Designing an antibody Fv against ribosomal protein eL14

A patch rich in arginine poses two chemical problems: its charged tips need water or polar partners, while its long side chains and their hydrophobic neighbors offer surface to bury. Here the patch belonged to large ribosomal subunit protein eL14 of Sulfolobus acidocaldarius. Binding was never measured, and all structures and outcomes below are computed predictions.

Target: MPAIEIGRICVKTRGREAGKKCVIVDIIDSNFVLVTGPKEINGVKRRRVNILHIEPTDKKVEINKGATDQEVKQAIEQSGLTDFIKEAVKPKIPVI

Starting Fv: VH: EVTLKESGPALVKPTQTLTLTCTFSGFSLKTNSDGVGWIRQPPGKALEWLANIYGDIYEDYNPSLKNRLTISKDTSKNQVVLTMTNMDPVDTATYYCARIKGTTFDVWGQGTMVTVSS VL: DIQMTQSPSSLSASVGDRVTITCLASEDIRLPAAWYQQKPGKAPKLLIYANDKLQSGVPSRFSGSGSGTDYTLTISSLQPEDFATYYCQQEDDDVWTFGGGTKVEIK

Computed backbone of the complex, before any changes:
């Protein structure tokens, strides 16, 4: 299984943004990560997200902890993953 | 020691804009994990969340009130400001500010009562 | 957005009784819950965070649990100072939601 780590591309599984992808930019604590789409790429805002409400993909970008939305955008573009990030996934039922 | 205190008018007329200030000490909004939220409570009624602001200058609003609310901060003064437009008598409540830790409000101010009446 | 249905809305119990308050989430999404105590004329006080973690300074007679959509606050041996209203709370998709409250009256 892909790891929850800085630079990991994940799918949000809850809320209005369910099915949209995001990049982990910081690990806040055992329950929360900071993620961004960034907004400019797919509309996903930079926000705290509960780890239970994301699913990691097998794709990752190279960024430092706390990377800005512009740095994340550049990393996505350099990795050729812009279309992957923009492509939404059908939301899954949360795991118990 | 973490403390928060609400200040603002006790009486507001219908249609006016309410501005409340939360002055806090013992923590900082310079980092991204802490925040300040506003919660109100009409007399004899349940708690209602209004808005949050965090160290990264990002805000969340109660969706039912989002068109009426603005939250901002002044980090140099350790203050958070809530503005609520078009006040109505149903908005009469005690307004609290509270520190956000994770997904909870772990320290609360004493609250300030705001009456909306003509 | 998650709706929190809290029950009962009020209860009366004797000192020493075991009291259980339930909060029902509208969806089964395994959200962490928090519980607050509010005494008349006072601000709320955090009791329980992350379903079952006791906030510092809270007596051990308070406990919390969560299962599926059901979240509970238990007072194992009710004391006179526990007369208060209790609220559950969750956060989902940056929307913070409180339950309707449970007023606990001591007989």
């Amino acid at each position: 299984m892909p790891a929850i780590e800085i630079g990991r591309i994940c799918v949000k599984t809850r809320g209005r943004e369910a099915g949209k992808k995001c990049v982990i930019v910081d690990i806040i604590d055992s329950n929360f990560v900071l993620v961004t789409g960034p907004k400019e790429i797919n509309g996903v805002k930079r926000r705290r997200v509960n780890i239970l409400h994301i699913e990691p993909t097998d794709k990752k970008v190279e960024i430092n902890k706390g990377a800005t939305d512009q740095e994340v955008k550049q990393a996505i573009e350099q990795s050729g993953l812009t279309d992957f990030i923009k492509e939404a996934v059908k939301p899954k039922i949360p795991v118990i | 020691e973490v403390t928060l205190k609400e200040s603002g008018p006790a009486l507001v007329k219908p249609t006016q804009t309410l501005t409340l200030t939360c002055t806090f000490s013992g923590f900082s909004l310079k980092t991204n994990s802490d925040g300040v939220g506003w919660i109100r409570q009409p007399p004899g009624k349940a708690l209602e969340w209004l808005a949050n602001i965090y160290g990264d200058i990002y805000e969340d609003y109660n969706p039912s009130l989002k068109n009426r609310l603005t939250i901002s901060k002044d980090t140099s003064k350790n203050q958070v400001v809530l503005t609520m437009t078009n006040m109505d008598p149903v908005d009469t409540a005690t307004y609290y500010c509270a520190r956000i830790k994770g997904t909870t409000f772990d320290v609360w101010g004493q609250g300030t009562m705001v009456t909306v009446s003509s | 957005d998650i709706q929190m249905t809290q029950s009962p809305s009020s209860l009366s119990a004797s000192v020493g009784d075991r009291v259980t308050i339930t909060c029902l989430a509208s969806e089964d999404i395994r959200l962490p819950a928090a519980w607050y105590q509010q005494k008349p004329g006072k601000a709320p006080k955090l009791l329980i965070y992350a379903n079952d973690k006791l906030q510092s300074g809270v007596p051990s007679r308070f406990s919390g649990s969560g299962s599926g959509t059901d979240y509970t606050l238990t007072i194992s041996s009710l004391q006179p100072e526990d007369f208060a209203t209790y609220y559950c709370q969750q956060e989902d998709d940056d929307v913070w939601t409180f339950g309707g409250g449970t007023k606990v009256e001591i007989k």

Numbering runs sequentially along each chain, without an antibody scheme, and residues lacking a chain label are the target's. Initially, the heavy chain faced strand residues F32, R47 and R48, while the light chain mainly met the R14–R16 loop and its surroundings.

1. Judged against the starting design, the light-chain D94E variant's predicted hold on the target was firmer, and it became the running best. The longer CDR-L3 acid exchanged a salt bridge with R47 for one with K45. The pose shifted, bringing backbone hydrogen bonds from CDR-L1 to R14 and G15, so the benefit may have come partly from reseating the light chain.

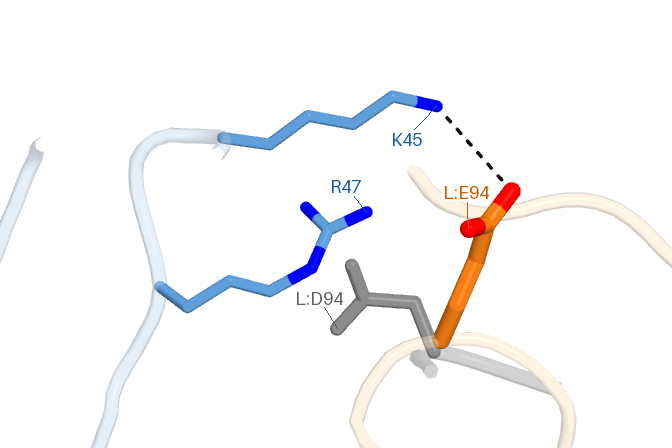
Light-chain D94E with target K45 and R47, the old binder overlaid on the new pose (old side chain gray, new orange, target blue). Only one of the repeated predictions is pictured each time, with dashes for its possible hydrogen bonds; the description keeps to bonds found in a majority of the models.

2. The heavy-chain N32D + light-chain I29V + light-chain E94G variant looked, in prediction, like a probably worse binder than the running best. The new CDR-H1 aspartate paired with R46, but the K45 salt bridge disappeared and the valine lacked isoleucine's backbone hydrogen bond to G15. With three substitutions and a shifted pose, none could be singled out.

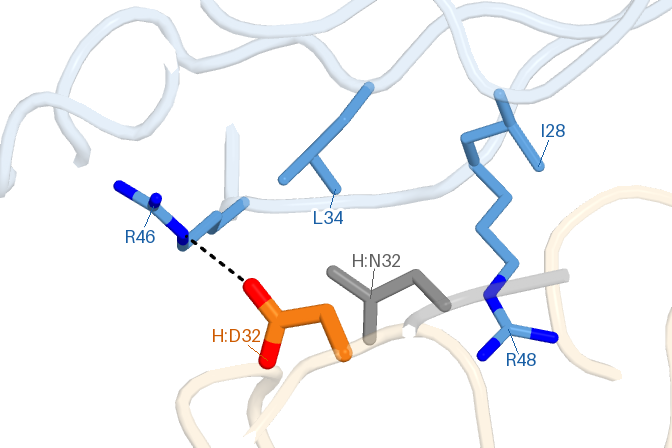
Heavy-chain N32D with target I28, L34, R46 and R48.

3. The predicted effect of heavy-chain Y58F on binding was detrimental. Without its hydroxyl, this CDR-H2 ring left R46 and R47 for I28, L34 and R48, and heavy-chain G102 lost its backbone hydrogen bond to R48. The polar tip may have helped position the ring along the arginines.

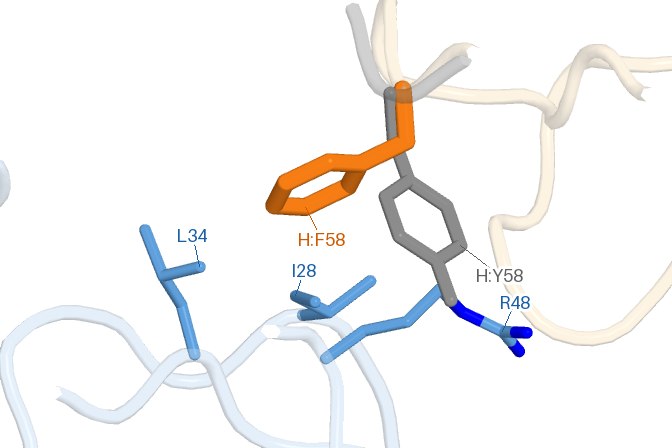
Heavy-chain Y58F with target I28, L34 and R48, the old binder overlaid on the new pose.

4. Relative to the running best, heavy-chain D34F + light-chain R30G + light-chain E94G was predicted to favor complex formation, and all three were carried forward. The CDR-L1 glycine kept the backbone hydrogen bond to R14 while removing a positive side chain that had lain against it, plausibly easing repulsion. Light-chain position 94 gave up its K45 salt bridge, and heavy-chain position 34 had no stable contact before or after. This candidate alone could not apportion the credit.

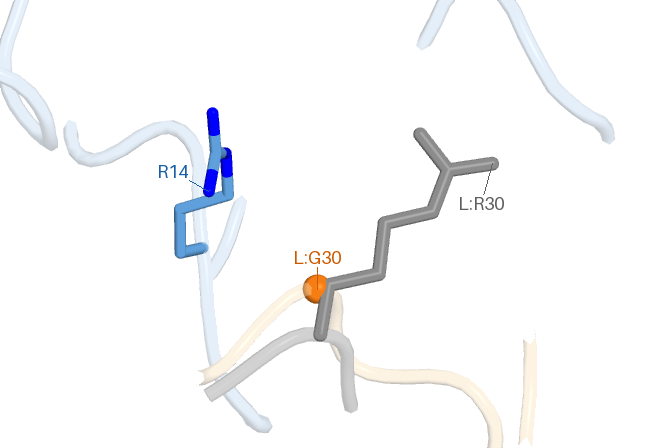
Light-chain R30G with target R14.

5. The binder was changed by heavy-chain I100W, and predicted binding was impaired. At the base of CDR-H3, isoleucine had only grazed R48, whereas tryptophan lay against it. However, heavy-chain I57 lost its packing on R48 and heavy-chain Y58 its bond to that residue's backbone, suggesting that the indole displaced more useful contacts.

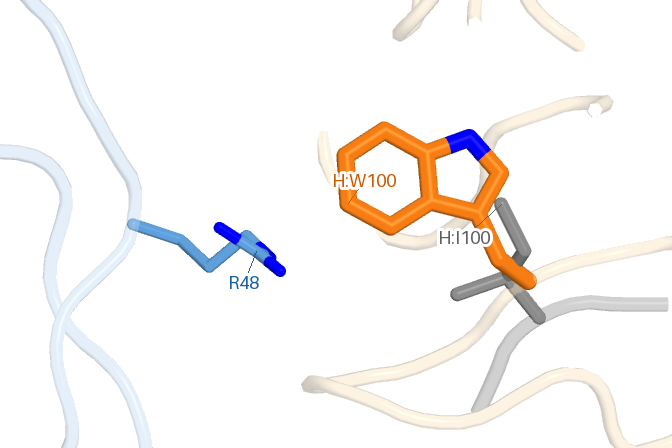
Heavy-chain I100W with target R48.

6. Light-chain G30R, applied to this binder, yielded a looser predicted binder. This reversal isolated one substitution from candidate 4 and supported a contribution from the glycine. The backbone hydrogen bond to R14 survived either way, so the cost probably lay in arginine's charge or bulk beside a basic loop.

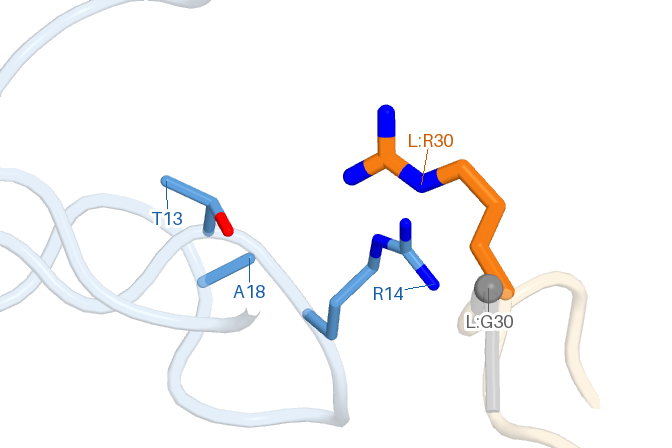
Light-chain G30R with target T13, R14 and A18.

7. Against the running best, the heavy-chain T103V variant's computed hold was far looser. This CDR-H3 threonine had rested on F32, but valine, with a methyl replacing the hydroxyl, scarcely reached it. CDR-H2 contacts also rearranged, and heavy-chain S33 lost its hydrogen bond to D29. Since the size hardly changed, polarity seemed to matter here.

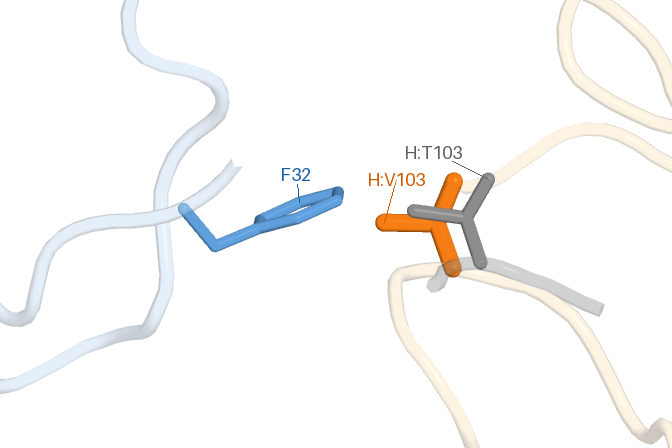
Heavy-chain T103V with target F32.

8. The heavy-chain D60Y variant was modelled as a far worse binder than the running best. It removed the CDR-H2 carboxylate that paired with R47, suggesting that this salt bridge was an anchor. The Fv could no longer be placed reliably, so the tyrosine's contacts could not be interpreted.

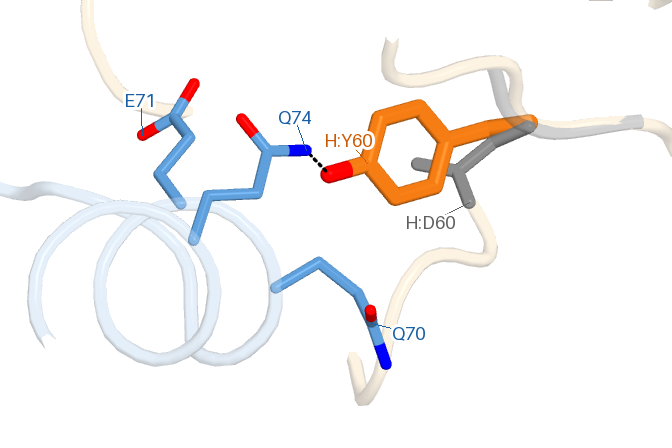
Heavy-chain D60Y with target Q70, E71 and Q74, the old binder overlaid on the new pose.

9. Heavy-chain G102Q had a detrimental effect on computed binding. Glutamine preserved the backbone hydrogen bond to R48 and added packing against F32. Elsewhere, the heavy-chain S33 bond to D29 was lost and heavy-chain K66 approached the like-charged K45. Accommodating a side chain in this part of CDR-H3 may have disturbed the wider fit.

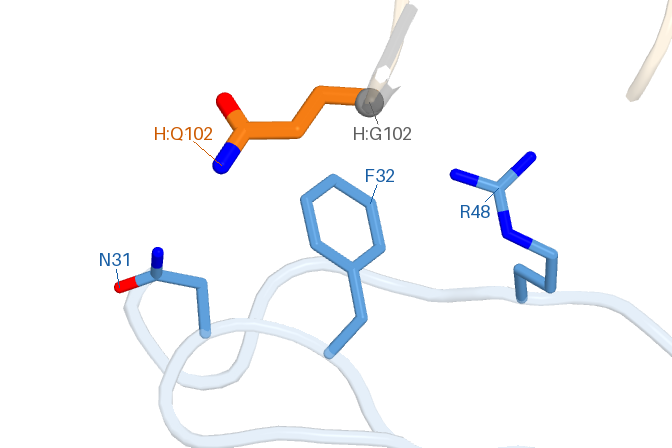
Heavy-chain G102Q with target N31, F32 and R48.

10. Compared with the running best, heavy-chain Y58Q was predicted to disfavor complex formation. Tyrosine had spanned L34, R47 and R48 and hydrogen-bonded to the R48 backbone, while glutamine found no lasting partner. Taken with candidate 3, this suggested that the site preferred ring and hydroxyl together.

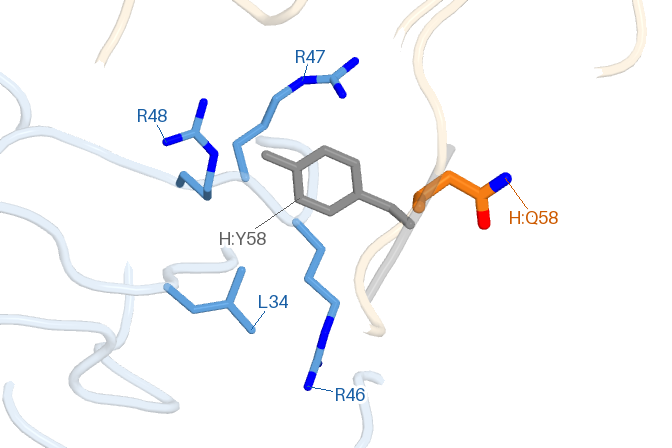
Heavy-chain Y58Q with target L34, R46, R47 and R48.

11. The binder received heavy-chain N32Y + heavy-chain D60E + light-chain L31S, and a large predicted impairment followed. The original residues had respectively contacted I28, paired with R47, and covered R14 and G15. No trustworthy pose emerged to show what replaced these contacts. Retaining an acid at heavy-chain position 60 was insufficient in this combination, though glutamate itself could not be blamed.

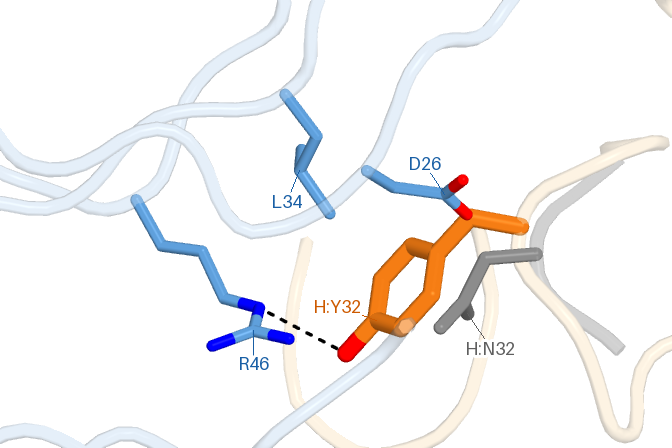
Heavy-chain N32Y with target D26, L34 and R46, the old binder overlaid on the new pose.

12. Heavy-chain Y54F yielded a slightly tighter predicted binder, which became the running best. Both CDR-H2 rings lay against R48, as aromatic faces often do with arginine. The hydroxyl appeared dispensable here, but the unchanged contacts did not explain the small gain.

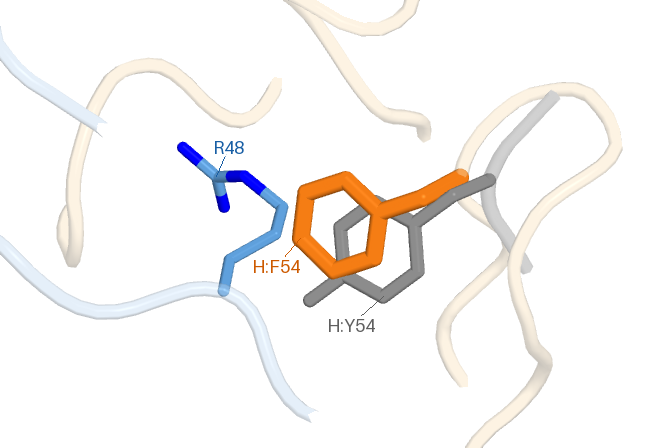
Heavy-chain Y54F with target R48.

13. With heavy-chain Y58L + heavy-chain D60Y + light-chain I29L, the predicted hold was far looser than that of the running best. The heavy-chain leucine still packed but lacked the hydrogen bond to the R48 backbone. The new tyrosine touched R47 and bonded to the R46 backbone, without a salt bridge, while the light-chain leucine preserved the G15 contacts. Earlier single substitutions made the heavy-chain pair the likelier cause.

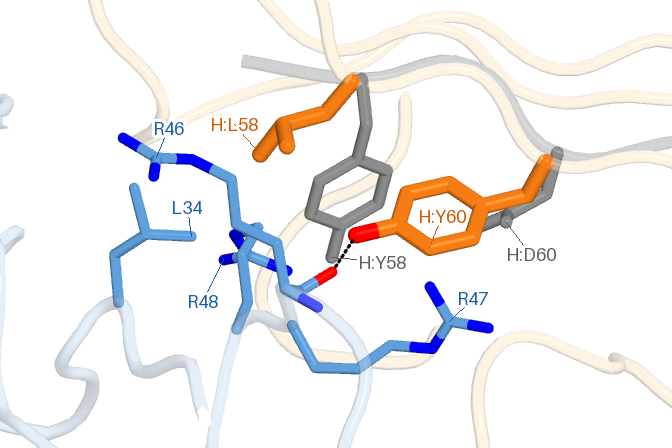
Heavy-chain Y58L + heavy-chain D60Y with target L34, R46, R47 and R48.

14. The light-chain G94Y variant looked like a slightly worse binder than the running best in the prediction. Glycine had merely brushed R47, whereas tyrosine hydrogen-bonded to R16. That gain was perhaps outweighed by its neighbors' losses: light-chain D92 no longer bonded to the R16 backbone, and light-chain D93 no longer paired with R47.

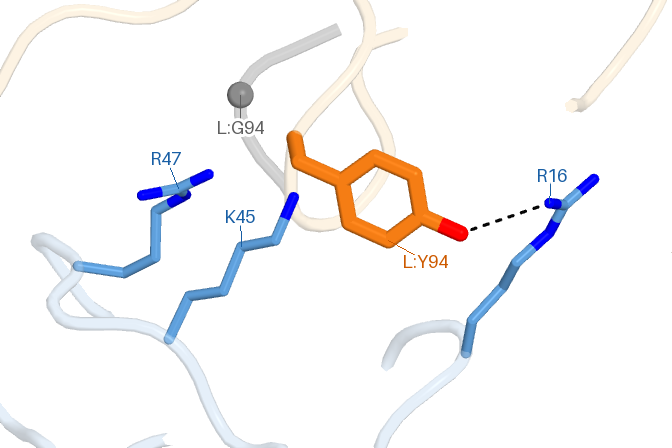
Light-chain G94Y with target R16, K45 and R47.

15. The computed effect of heavy-chain T103E on binding was slightly favorable, and it was carried forward. Glutamate maintained the F32 packing and added a hydrogen bond to N50, while light-chain D93 switched its salt bridge from R47 to K12. Like threonine, and unlike valine, glutamate combines a packing surface with a polar group, which may be what suited this position.

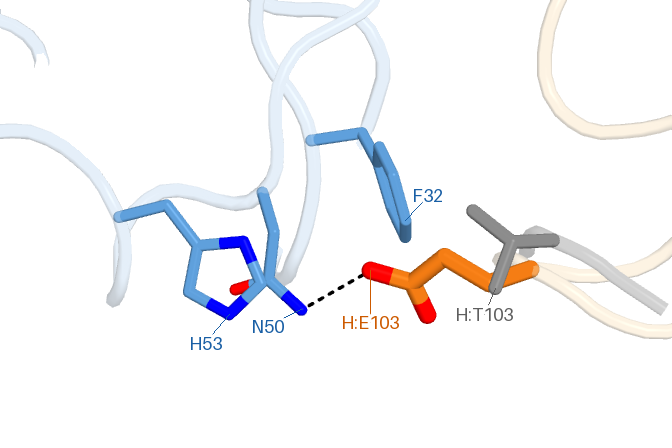
Heavy-chain T103E with target F32, N50 and H53.

16. The binder was changed by heavy-chain G102F + light-chain G30Q + light-chain P32W, and predicted binding fell sharply. Glutamine hydrogen-bonded to R14 and H53, and tryptophan reached F32 and N50 where proline had met H53, but phenylalanine made only glancing contacts. The pose shifted, and heavy-chain I57 lost L34 and R48. Replacing two glycines and a proline may have reshaped the loops at a cost the new contacts could not repay.

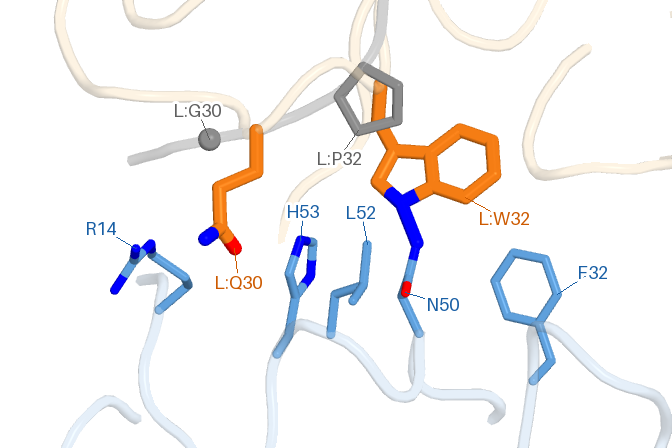
Light-chain G30Q + light-chain P32W with target R14, F32, N50, L52 and H53, the old binder overlaid on the new pose.

17. Light-chain N51M was predicted to leave complex formation essentially unaffected, and the running best stood. Neither side chain at this CDR-L2 position engaged the target consistently. Salt bridges from light-chain D1 and light-chain D92 to R16 appeared without evident benefit.

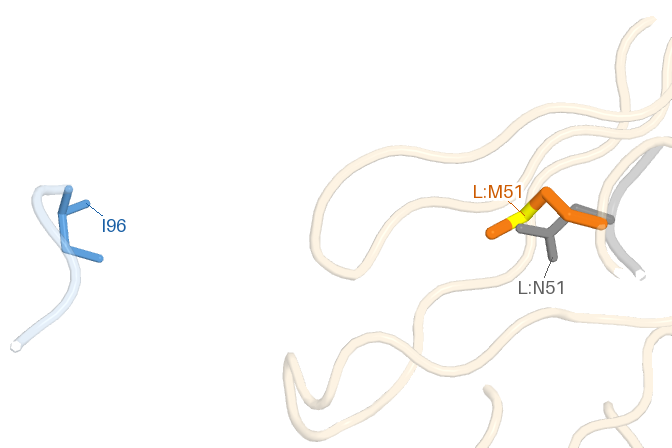
Light-chain N51M with target I96.

18. Light-chain G94D yielded a binder predicted to be about equivalent to the running best, and was not kept. Restoring the starting aspartate restored its R47 salt bridge, while heavy-chain I57 lost its packing on R48. These changes may have cancelled, or R47 may have gained little from an additional acidic partner.

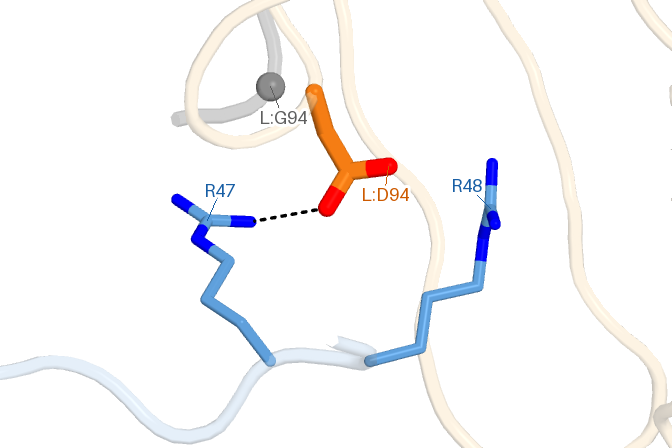
Light-chain G94D with target R47 and R48.

The best design overall was candidate 15, predicted to bind far better than the start, with a confidently modelled interface. It carried heavy-chain D34F + Y54F + T103E and light-chain R30G + D94G, the last reached by way of glutamate.

Final Fv: VH: EVTLKESGPALVKPTQTLTLTCTFSGFSLKTNSFGVGWIRQPPGKALEWLANIFGDIYEDYNPSLKNRLTISKDTSKNQVVLTMTNMDPVDTATYYCARIKGETFDVWGQGTMVTVSS VL: DIQMTQSPSSLSASVGDRVTITCLASEDIGLPAAWYQQKPGKAPKLLIYANDKLQSGVPSRFSGSGSGTDYTLTISSLQPEDFATYYCQQEDDGVWTFGGGTKVEIK

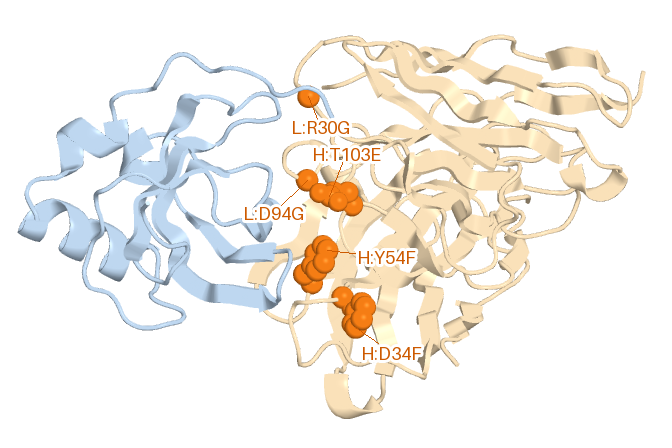
The final complex, with the target pale blue, the binder pale orange and side chains that differ from the start as orange spheres.

On the target's strands, the predictions favor an aspartate at heavy-chain 60 to pair with R47, and a tyrosine at heavy-chain 58 to lie along R47 and R48 and bond to the backbone. At heavy-chain 54, phenylalanine suffices against R48. Heavy-chain 103 does best with a polar side chain that can also pack against F32, with glutamate additionally reaching N50.

On the R14–R16 loop, they favor backbone hydrogen bonds from light-chain I29 and light-chain G30, with light-chain D92 contacting the R16 backbone and light-chain D93 pairing with nearby K12. Light-chain 94 accepts glycine or an acid. The predictions argue against arginine at light-chain 30, valine at heavy-chain 103, added bulk at heavy-chain 100 or 102, and new contacts bought at the expense of the CDR-H2 hold on R47 and R48.